The target was a tyrosine specific protein phosphatases domain-containing protein from Chrysomeloidea.

Target sequence: MKRSTGKFFYFLTFLRLMLSNDPITPYAPWFYTWVEHGQLAAFAWPQTKGNLTYMWNDGIRHIITLSPEKIPDLTDTEFERTYIPIPECHAPTIEDIFKFISTIQFCKKRGLPVGVHCRMGLGRTGVMVAVYLMYFHGMEPIQALRNLRYLRPGSVDSEVQEKCVLEYRPNAKISNDNRIQKITKEGNHLLSLLRGDNRTGVLGPPRKWDIAGISEC

Starting minibinder: MTEEEFEYLLRLMEQFSEFFKRHPESVAEYGATHMPKEDLSPEDQIAFYKLHLDLQEAIKIYDASQ

In silico complex, binder last:
């Protein structure tokens, strides 16, 4: 830092230029993944106009924002929004989860694909994606975590968030016996859909996979 | 800005520089789209995106203190 004061200001100026770039060409937000294609996508905070345009063109219509500290500017867009603020490194409350599920149910009835995000799209967002898999697809908590982490490596990265997922029990209003049997069959099919070309915002490279071993790089 | 905040900014700037020393081929793609090259491991992508966001915030704090 000594004689590097000139290097410091030069490098800081370079960083300002790099970080202030706001590309208008559509491109996916970081870690953009369809959890269930046409129903729910997860991603990091969509910071740029290019991110929002990409999401709209890819079919997102409703955005669930979980981060009070990172809220996308939707003023010039037609996105609907639900705001469920969860402090960073915290787990959602049961009321937060109810609001998330209710929003998803409402959007499913209207044919509106939903996107969910927080700051990184991994912790708070990961809990809600795991909840989605458990509630709508009947996965057991450990199975939901494993499938989520396979699809989105690094998801649910704090102990309090993992505990929240492992202790969550879907509402008994849904007939668990009939639903579990049906969803177990459909869960295996869902896993094949989740592994398709659903990963456009990177984490792993997009790959096609099928049970017959026809995998493309 | 406190001394701790300034030291944190310096640490982030060093981590940013070290990342691109290890991944020089990602410089152009990052400059164009703020995305790393797709051949990075998920661990490296997560670490870099965290660094990207933390650095934006630290620079905002520094600029507000000037």
């Amino acid at each position: 830092m000594k004689r590097s004061t000139g290097k410091f200001f030069y490098f800081l100026t370079f960083l300002r230029l790099m970080l202030s770039n706001d590309p208008i060409t559509p491109y996916a937000p970081w870690f953009y993944t369809w959890v269930e294609h046409g129903q729910l996508a997860a991603f990091a905070w969509p910071q740029t106009k290019g991110n929002l345009t990409y999401m709209w063109n890819d079919g997102i219509r409703h955005i669930i924002t979980l981060s009070p500290e990172k809220i996308p500017d939707l003023t010039d867009t037609e996105f609907e929004r639900t705001y469920i603020p969860i402090p960073e490194c915290h787990a959602p409350t049961i009321e937060d989860i109810f609001k998330f599920i209710s929003t998803i149910q409402f959007c499913k009835k209207r044919g509106l694909p939903v996107g969910v995000h927080c700051r990184m799209g991994l912790g708070r967002t990961g809990v809600m994606v795991a909840v989605y898999l458990m509630y709508f697809h009947g996965m057991e908590p450990i199975q939901a975590l494993r499938n989520l982490r396979y699809l989105r490596p690094g998801s649910v990265d704090s102990e309090v968030q993992e505990k929240c997922v492992l202790e969550y029990r879907p509402n008994a209003k849904i007939s668990n016996d009939n639903r579990i049997q049906k969803i177990t069959k459909e869960g295996n099919h869902l896993l094949s859909l989740l592994r398709g070309d659903n990963r456009t915002g990177v984490l792993g490279p997009p790959r096609k996979w099928d049970i017959a071993g026809i995998s493309e790089c | 800005m406190t001394e701790e905040e300034f030291e944190y900014l310096l640490r982030l700037m060093e981590q940013f520089s070290e990342f691109f020393k290890r991944h020089p081929e990602s410089v152009a793609e990052y400059g164009a789209t703020h995305m790393p090259k797709e051949d990075l491991s998920p661990e490296d992508q997560i670490a870099f995106y965290k660094l990207h966001l933390d650095l934006q915030e630290a620079i905002k704090i520094y600029d507000a203190s000037q």

All structures here were computed, and every verdict on binding came from a predicted score for the interface rather than a measurement.

The first candidate put phenylalanine in place of the binder's Thr33, which grazed the target's Pro23 and Tyr27, and valine in place of Leu55, which lay against target Leu15 and Leu19. Predicted affinity fell sharply, and no reliable pose emerged. Valine may have been too short to reach the leucines, or the new ring too bulky.

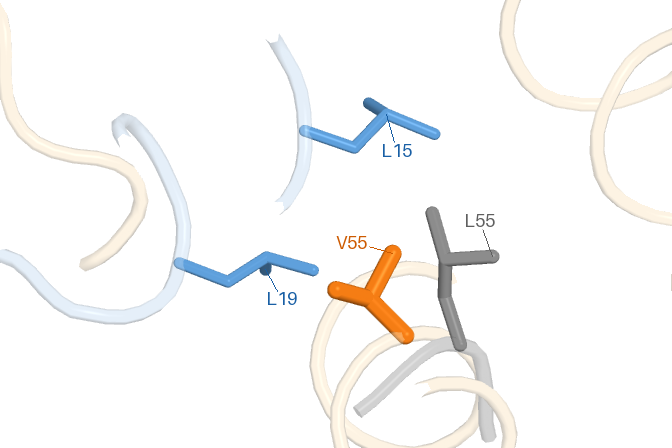
Valine in place of Leu55, laid onto the parent's pose by Leu15 and Leu19, with old side chain gray, new orange and target residues blue. Here and below, any dashes link polar atoms that lie close in one sampled model; the text goes by what most predictions agree on, which may be fewer bonds.

Next came tyrosine in place of Phe6, phenylalanine in place of Leu10, isoleucine in place of Val27 and asparagine in place of Ser41. Phe6 and Leu10 had covered the target's Met1 and Phe8, Val27 had brushed its Met18, and Ser41 had no lasting partner. The set was predicted to be deleterious. Tyr6 kept target Phe8, but Phe10 hardly reached it, and binder Met13 left target Leu12 and Leu15, suggesting looser packing along the first helix.

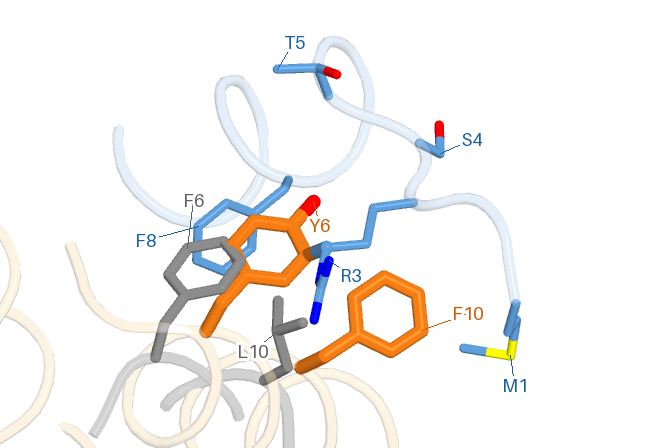
Tyrosine in place of Phe6 and phenylalanine in place of Leu10, near target Met1, Arg3 and Phe8.

Phenylalanine in place of Met13 was paired with asparagine in place of Leu55. Met13 had nestled among the target's Phe8, Phe11, Leu12 and Leu15, and Leu55 against its Leu15 and Leu19. This candidate was far less likely to bind, by the model, and could not be placed confidently. Either a rigid ring or a polar amide might have disrupted this greasy surface.

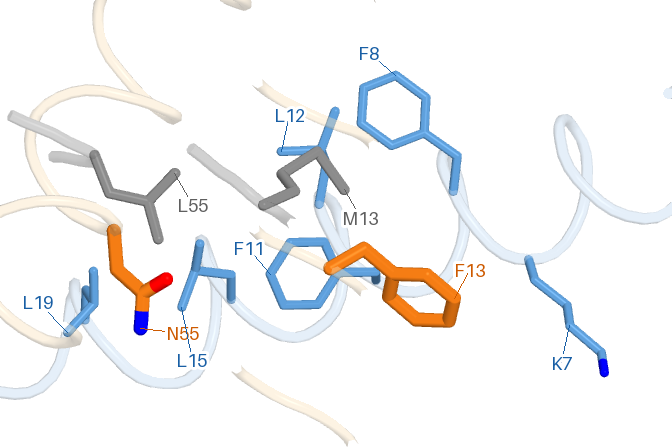
Phenylalanine in place of Met13 and asparagine in place of Leu55, with target Phe8, Phe11, Leu12, Leu15 and Leu19.

Another candidate had glutamate in place of Leu10, asparagine in place of Thr33, glycine in place of His34 and alanine in place of Tyr49. On the target, Leu10 had touched Met1 and Phe8, Thr33 had skimmed Pro23 and Tyr27, His34 had hydrogen-bonded to Met18 and Trp30, and Tyr49 had contacted Trp30, Phe31, Ala44 and Met120. The combination was predicted to be neutral. The pose shifted, Glu10 paired with target Lys7, and Asn33 met target Tyr27 and Trp30, perhaps offsetting the lost bulk.

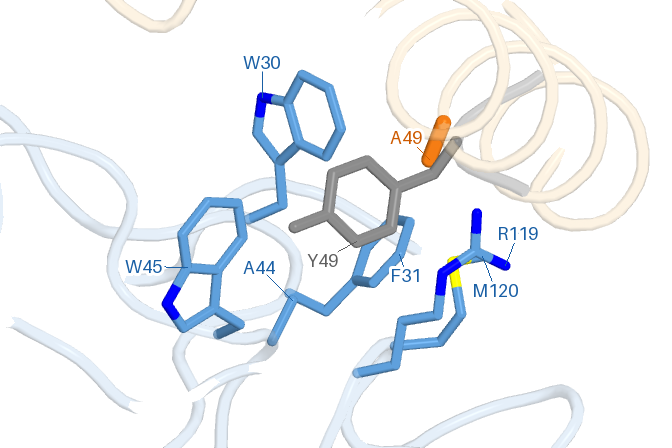
Alanine in place of Tyr49, beside target Trp30, Phe31, Ala44 and Met120.

Aspartate in place of the binder's Glu57 shortened a side chain salt-bridged to target Lys70. Predicted affinity rose, and this became the parent. Asp57 bridged to both Lys70 and Arg119 of the target, so the shorter reach probably set the carboxylate better between these positive charges.

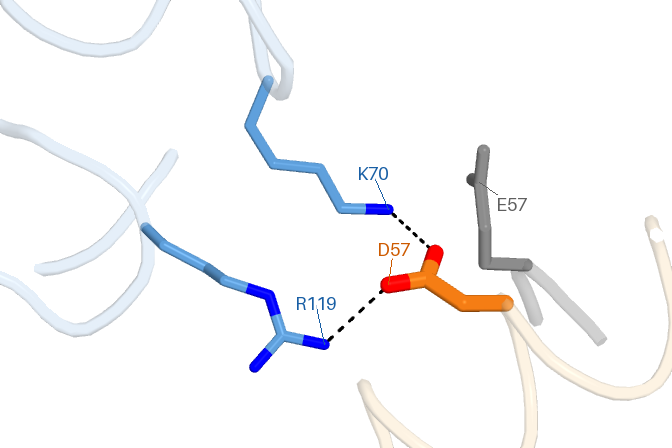
Aspartate in place of Glu57, with target Lys70 and Arg119.

Glutamine in place of Glu7 altered a binder position with no persistent target contact. The score was essentially unchanged. Gln7 found no partner either, so the charge here apparently mattered little.

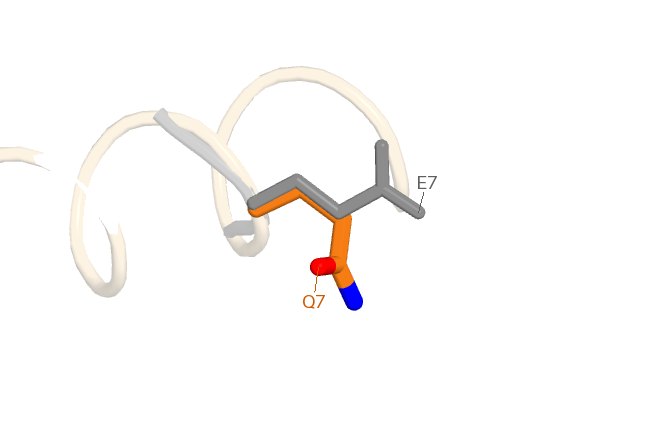
Glutamine in place of Glu7, the old binder laid onto the new pose, with no target residue near enough to draw.

Glycine in place of His34, tried alone, removed a loop side chain hydrogen-bonded to the backbone of target Met18. It was expected neither to help nor to hurt. The pose moved, and the binder's Phe16 and Tyr30 picked up target Phe11 and Phe14, respectively, possibly making up for the lost bond.

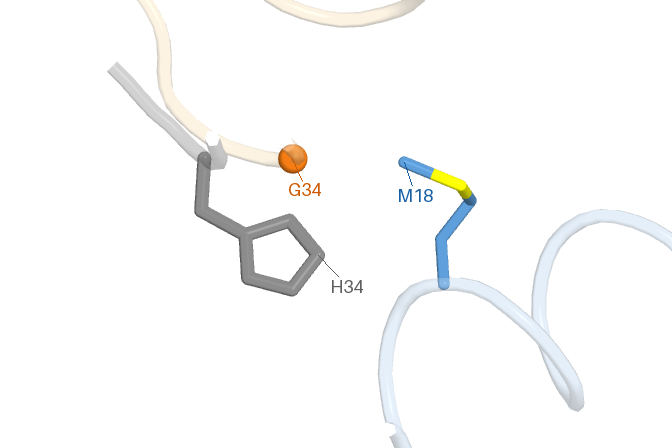
Glycine in place of His34 near target Met18, the old binder laid onto the new pose.

Alanine in place of Tyr49 came with leucine in place of Ile59. The tyrosine had rested on target Trp30, Phe31 and Met120, the isoleucine on target Leu12 and Leu15. Predicted affinity held level. Ala49 still touched both aromatics and Leu59 both leucines, which suggested that the tyrosine ring was dispensable.

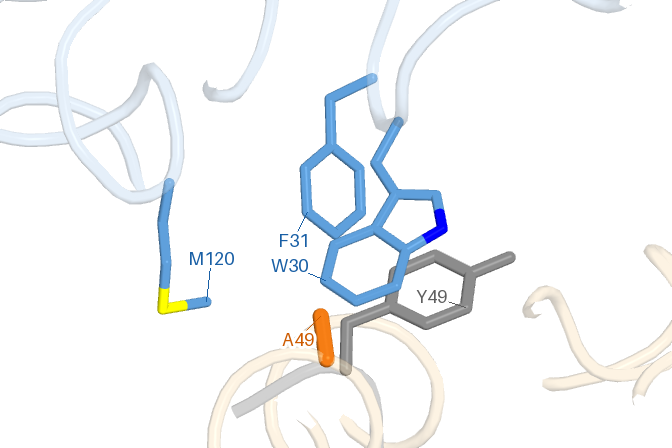
Alanine in place of Tyr49, facing target Trp30, Phe31 and Met120.

A further candidate carried leucine in place of Phe16, glutamine in place of Phe20, tyrosine in place of Leu53 and glutamate in place of Gln56. On the target, Phe16 had covered Leu15, Met18 and Leu19, Phe20 nothing consistently, Leu53 had met Trp45, Arg119 and Met120, and Gln56 had hydrogen-bonded to the Leu19 backbone. It was far inferior by the score. Tyr53 added contacts, but Glu56 bonded to target Gln47 instead, and Leu16 also left Leu19. Glutamate cannot donate a hydrogen bond to a backbone carbonyl, one possible cause among several.

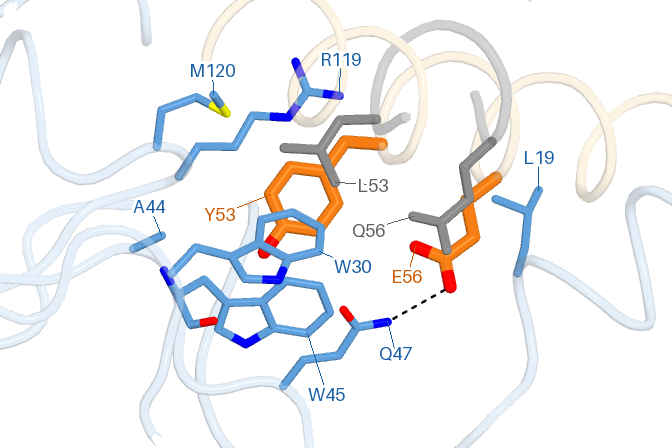
Tyrosine in place of Leu53 and glutamate in place of Gln56, among target Leu19, Trp45, Gln47 and Arg119.

Then came arginine in place of Tyr8, alanine in place of both Phe16 and Ser17, and lysine in place of Met35. Tyr8 had no regular partner; on the target, Phe16 had touched Leu15, Met18 and Leu19, Ser17 Phe11, and Met35 Trp30. The set was predicted to be beneficial and was carried forward as the parent. Ala17 kept Phe11, while Ala16 and Lys35 made only glancing contact. Binder Phe20 now lay on target Phe14 and Leu15, plausibly because the smaller neighbors let its helix settle differently.

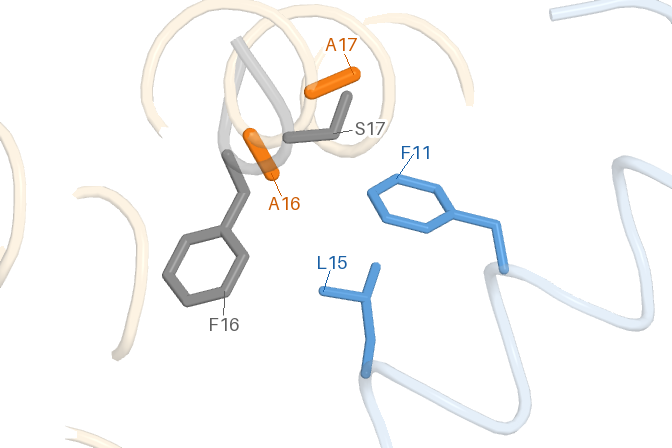
Alanine in place of Phe16 and Ser17 near target Phe11 and Leu15, the old binder laid onto the new pose.

Glutamine in place of Ala16, which skimmed target Phe11 and Leu15, accompanied asparagine in place of Asp63, which was salt-bridged to target Arg16. The pair was expected to hurt badly. Asn63 kept only a hydrogen bond to the arginine, and binder Phe20 came off target Phe14, Leu15 and Met18. Either the lost charge or the disturbed packing could have been responsible.

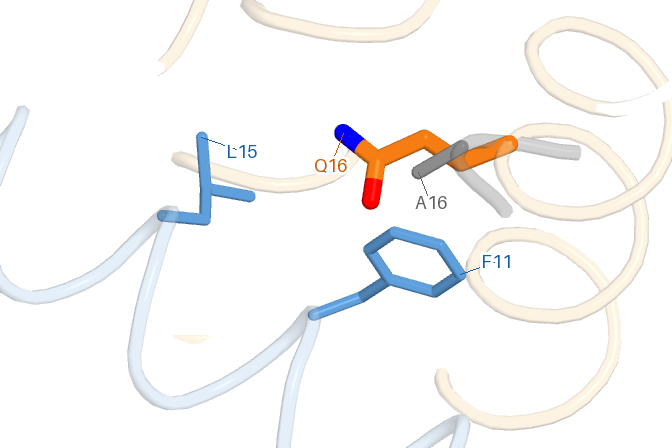
Glutamine in place of Ala16, by target Phe11 and Leu15.

Tyrosine in place of Lys35 was combined with methionine in place of Leu53. The lysine had brushed target Tyr27 and Trp30, and the leucine had sat against target Trp45 and Arg119. Predicted affinity fell. Both new residues gained contacts, including with target Trp30, while binder Pro36 lost that ring; the contacts offered no clear explanation.

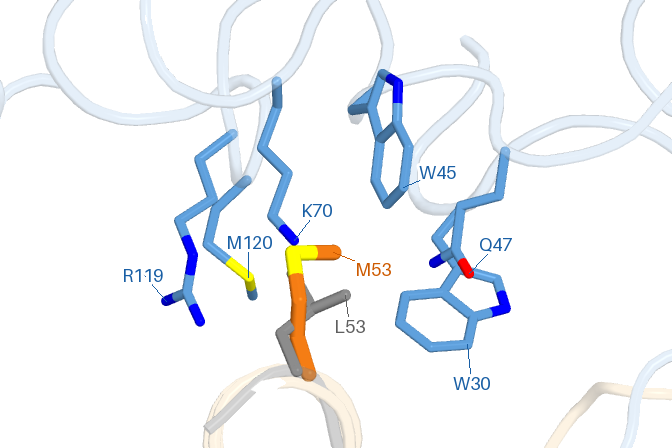
Methionine in place of Leu53, amid target Trp30, Trp45, Arg119 and Met120.

Threonine in place of Lys35 changed only that light contact with target Tyr27 and Trp30. The result was much less likely to bind, by the model. Thr35 made no stable contact, and the binder's Tyr30 and Pro36 both left target Trp30. A short, β-branched residue may have reshaped a loop that had accommodated flexible methionine and lysine.

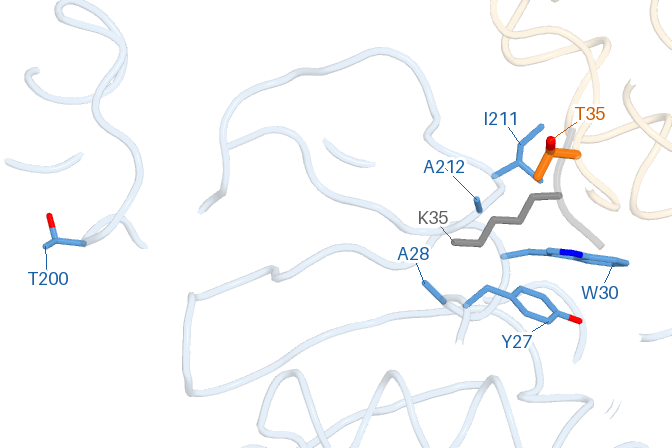
Threonine in place of Lys35, near target Tyr27, Ala28 and Trp30.

Glycine in place of His34 returned alongside leucine in place of Lys37. His34 now lay against the target's Asn21, Pro23 and Tyr27, with a backbone hydrogen bond to its Trp30, while Lys37 had no steady partner. Predicted affinity rose, making this the parent. Leu37 and binder Gln45 settled on target Trp30, and binder Pro36 reached target Tyr27. Glycine alone had been neutral earlier, so leucine covering the indole was the likelier contributor, though it was never tested separately.

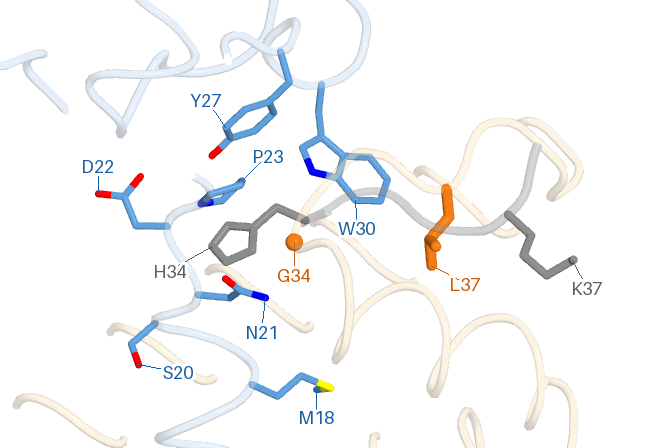
Glycine in place of His34 and leucine in place of Lys37, with target Asn21, Pro23, Tyr27 and Trp30.

Isoleucine in place of both Ala16 and Thr33 was tried with leucine in place of Ile59 and glycine in place of Asp63. On the target, Ala16 had grazed Phe11 and Leu15, Thr33 had grazed Asn21 and Pro23, Ile59 had contacted Leu12, and Asp63 had paired with Arg16. The candidate was predicted to be strongly deleterious. The salt bridge vanished, Leu59 left Leu12, and binder Phe20 slipped off target Phe11 and Leu15. As before, enlarging Ala16 and neutralizing Asp63 came together, so their effects could not be separated.

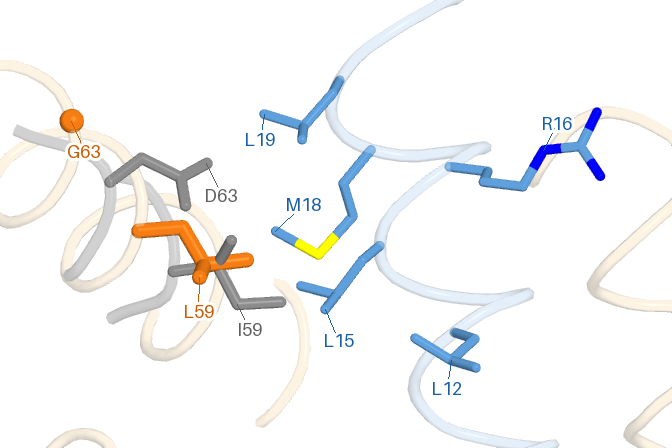
Leucine in place of Ile59 and glycine in place of Asp63, near target Leu12, Leu15 and Arg16.

The best design was therefore the parent that gained Gly34 and Leu37, retaining Arg8, Ala16, Ala17, Lys35 and Asp57. It was far superior to the start by the score, with a confidently predicted interface.

Final sequence: MTEEEFERLLRLMEQAAEFFKRHPESVAEYGATGKPLEDLSPEDQIAFYKLHLDLQDAIKIYDASQ

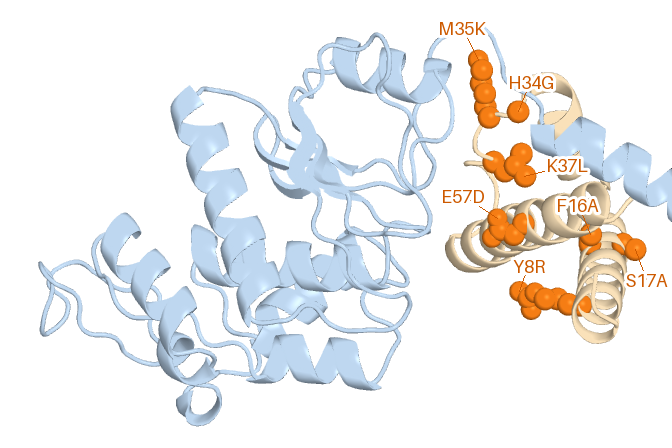
The final complex, target pale blue and binder pale orange, with side chains that differ from the start as orange spheres.

The predictions favored nonpolar cover for the target's helix from Phe8 to Leu19, supplied by the binder's Phe6, Leu10, Met13, Phe20, Leu55, Ile59 and Tyr62, with alanines at 16 and 17. Around target Trp30 and Phe31 they favored packing from binder Pro36, Leu37, Phe48 and residue 49, where alanine was tolerated. Binder Leu53 suited target Trp45 and Met120, and acids suited the basic residues: Asp54 and Asp57 for target Arg119, Asp57 also for Lys70, and Asp63 for Arg16.

The clearest thing to avoid was threonine at binder position 35. Replacing Leu55 or Leu53, or enlarging Ala16 while removing the charge at 63, also accompanied lower predicted affinity, though always in candidates with several mutations.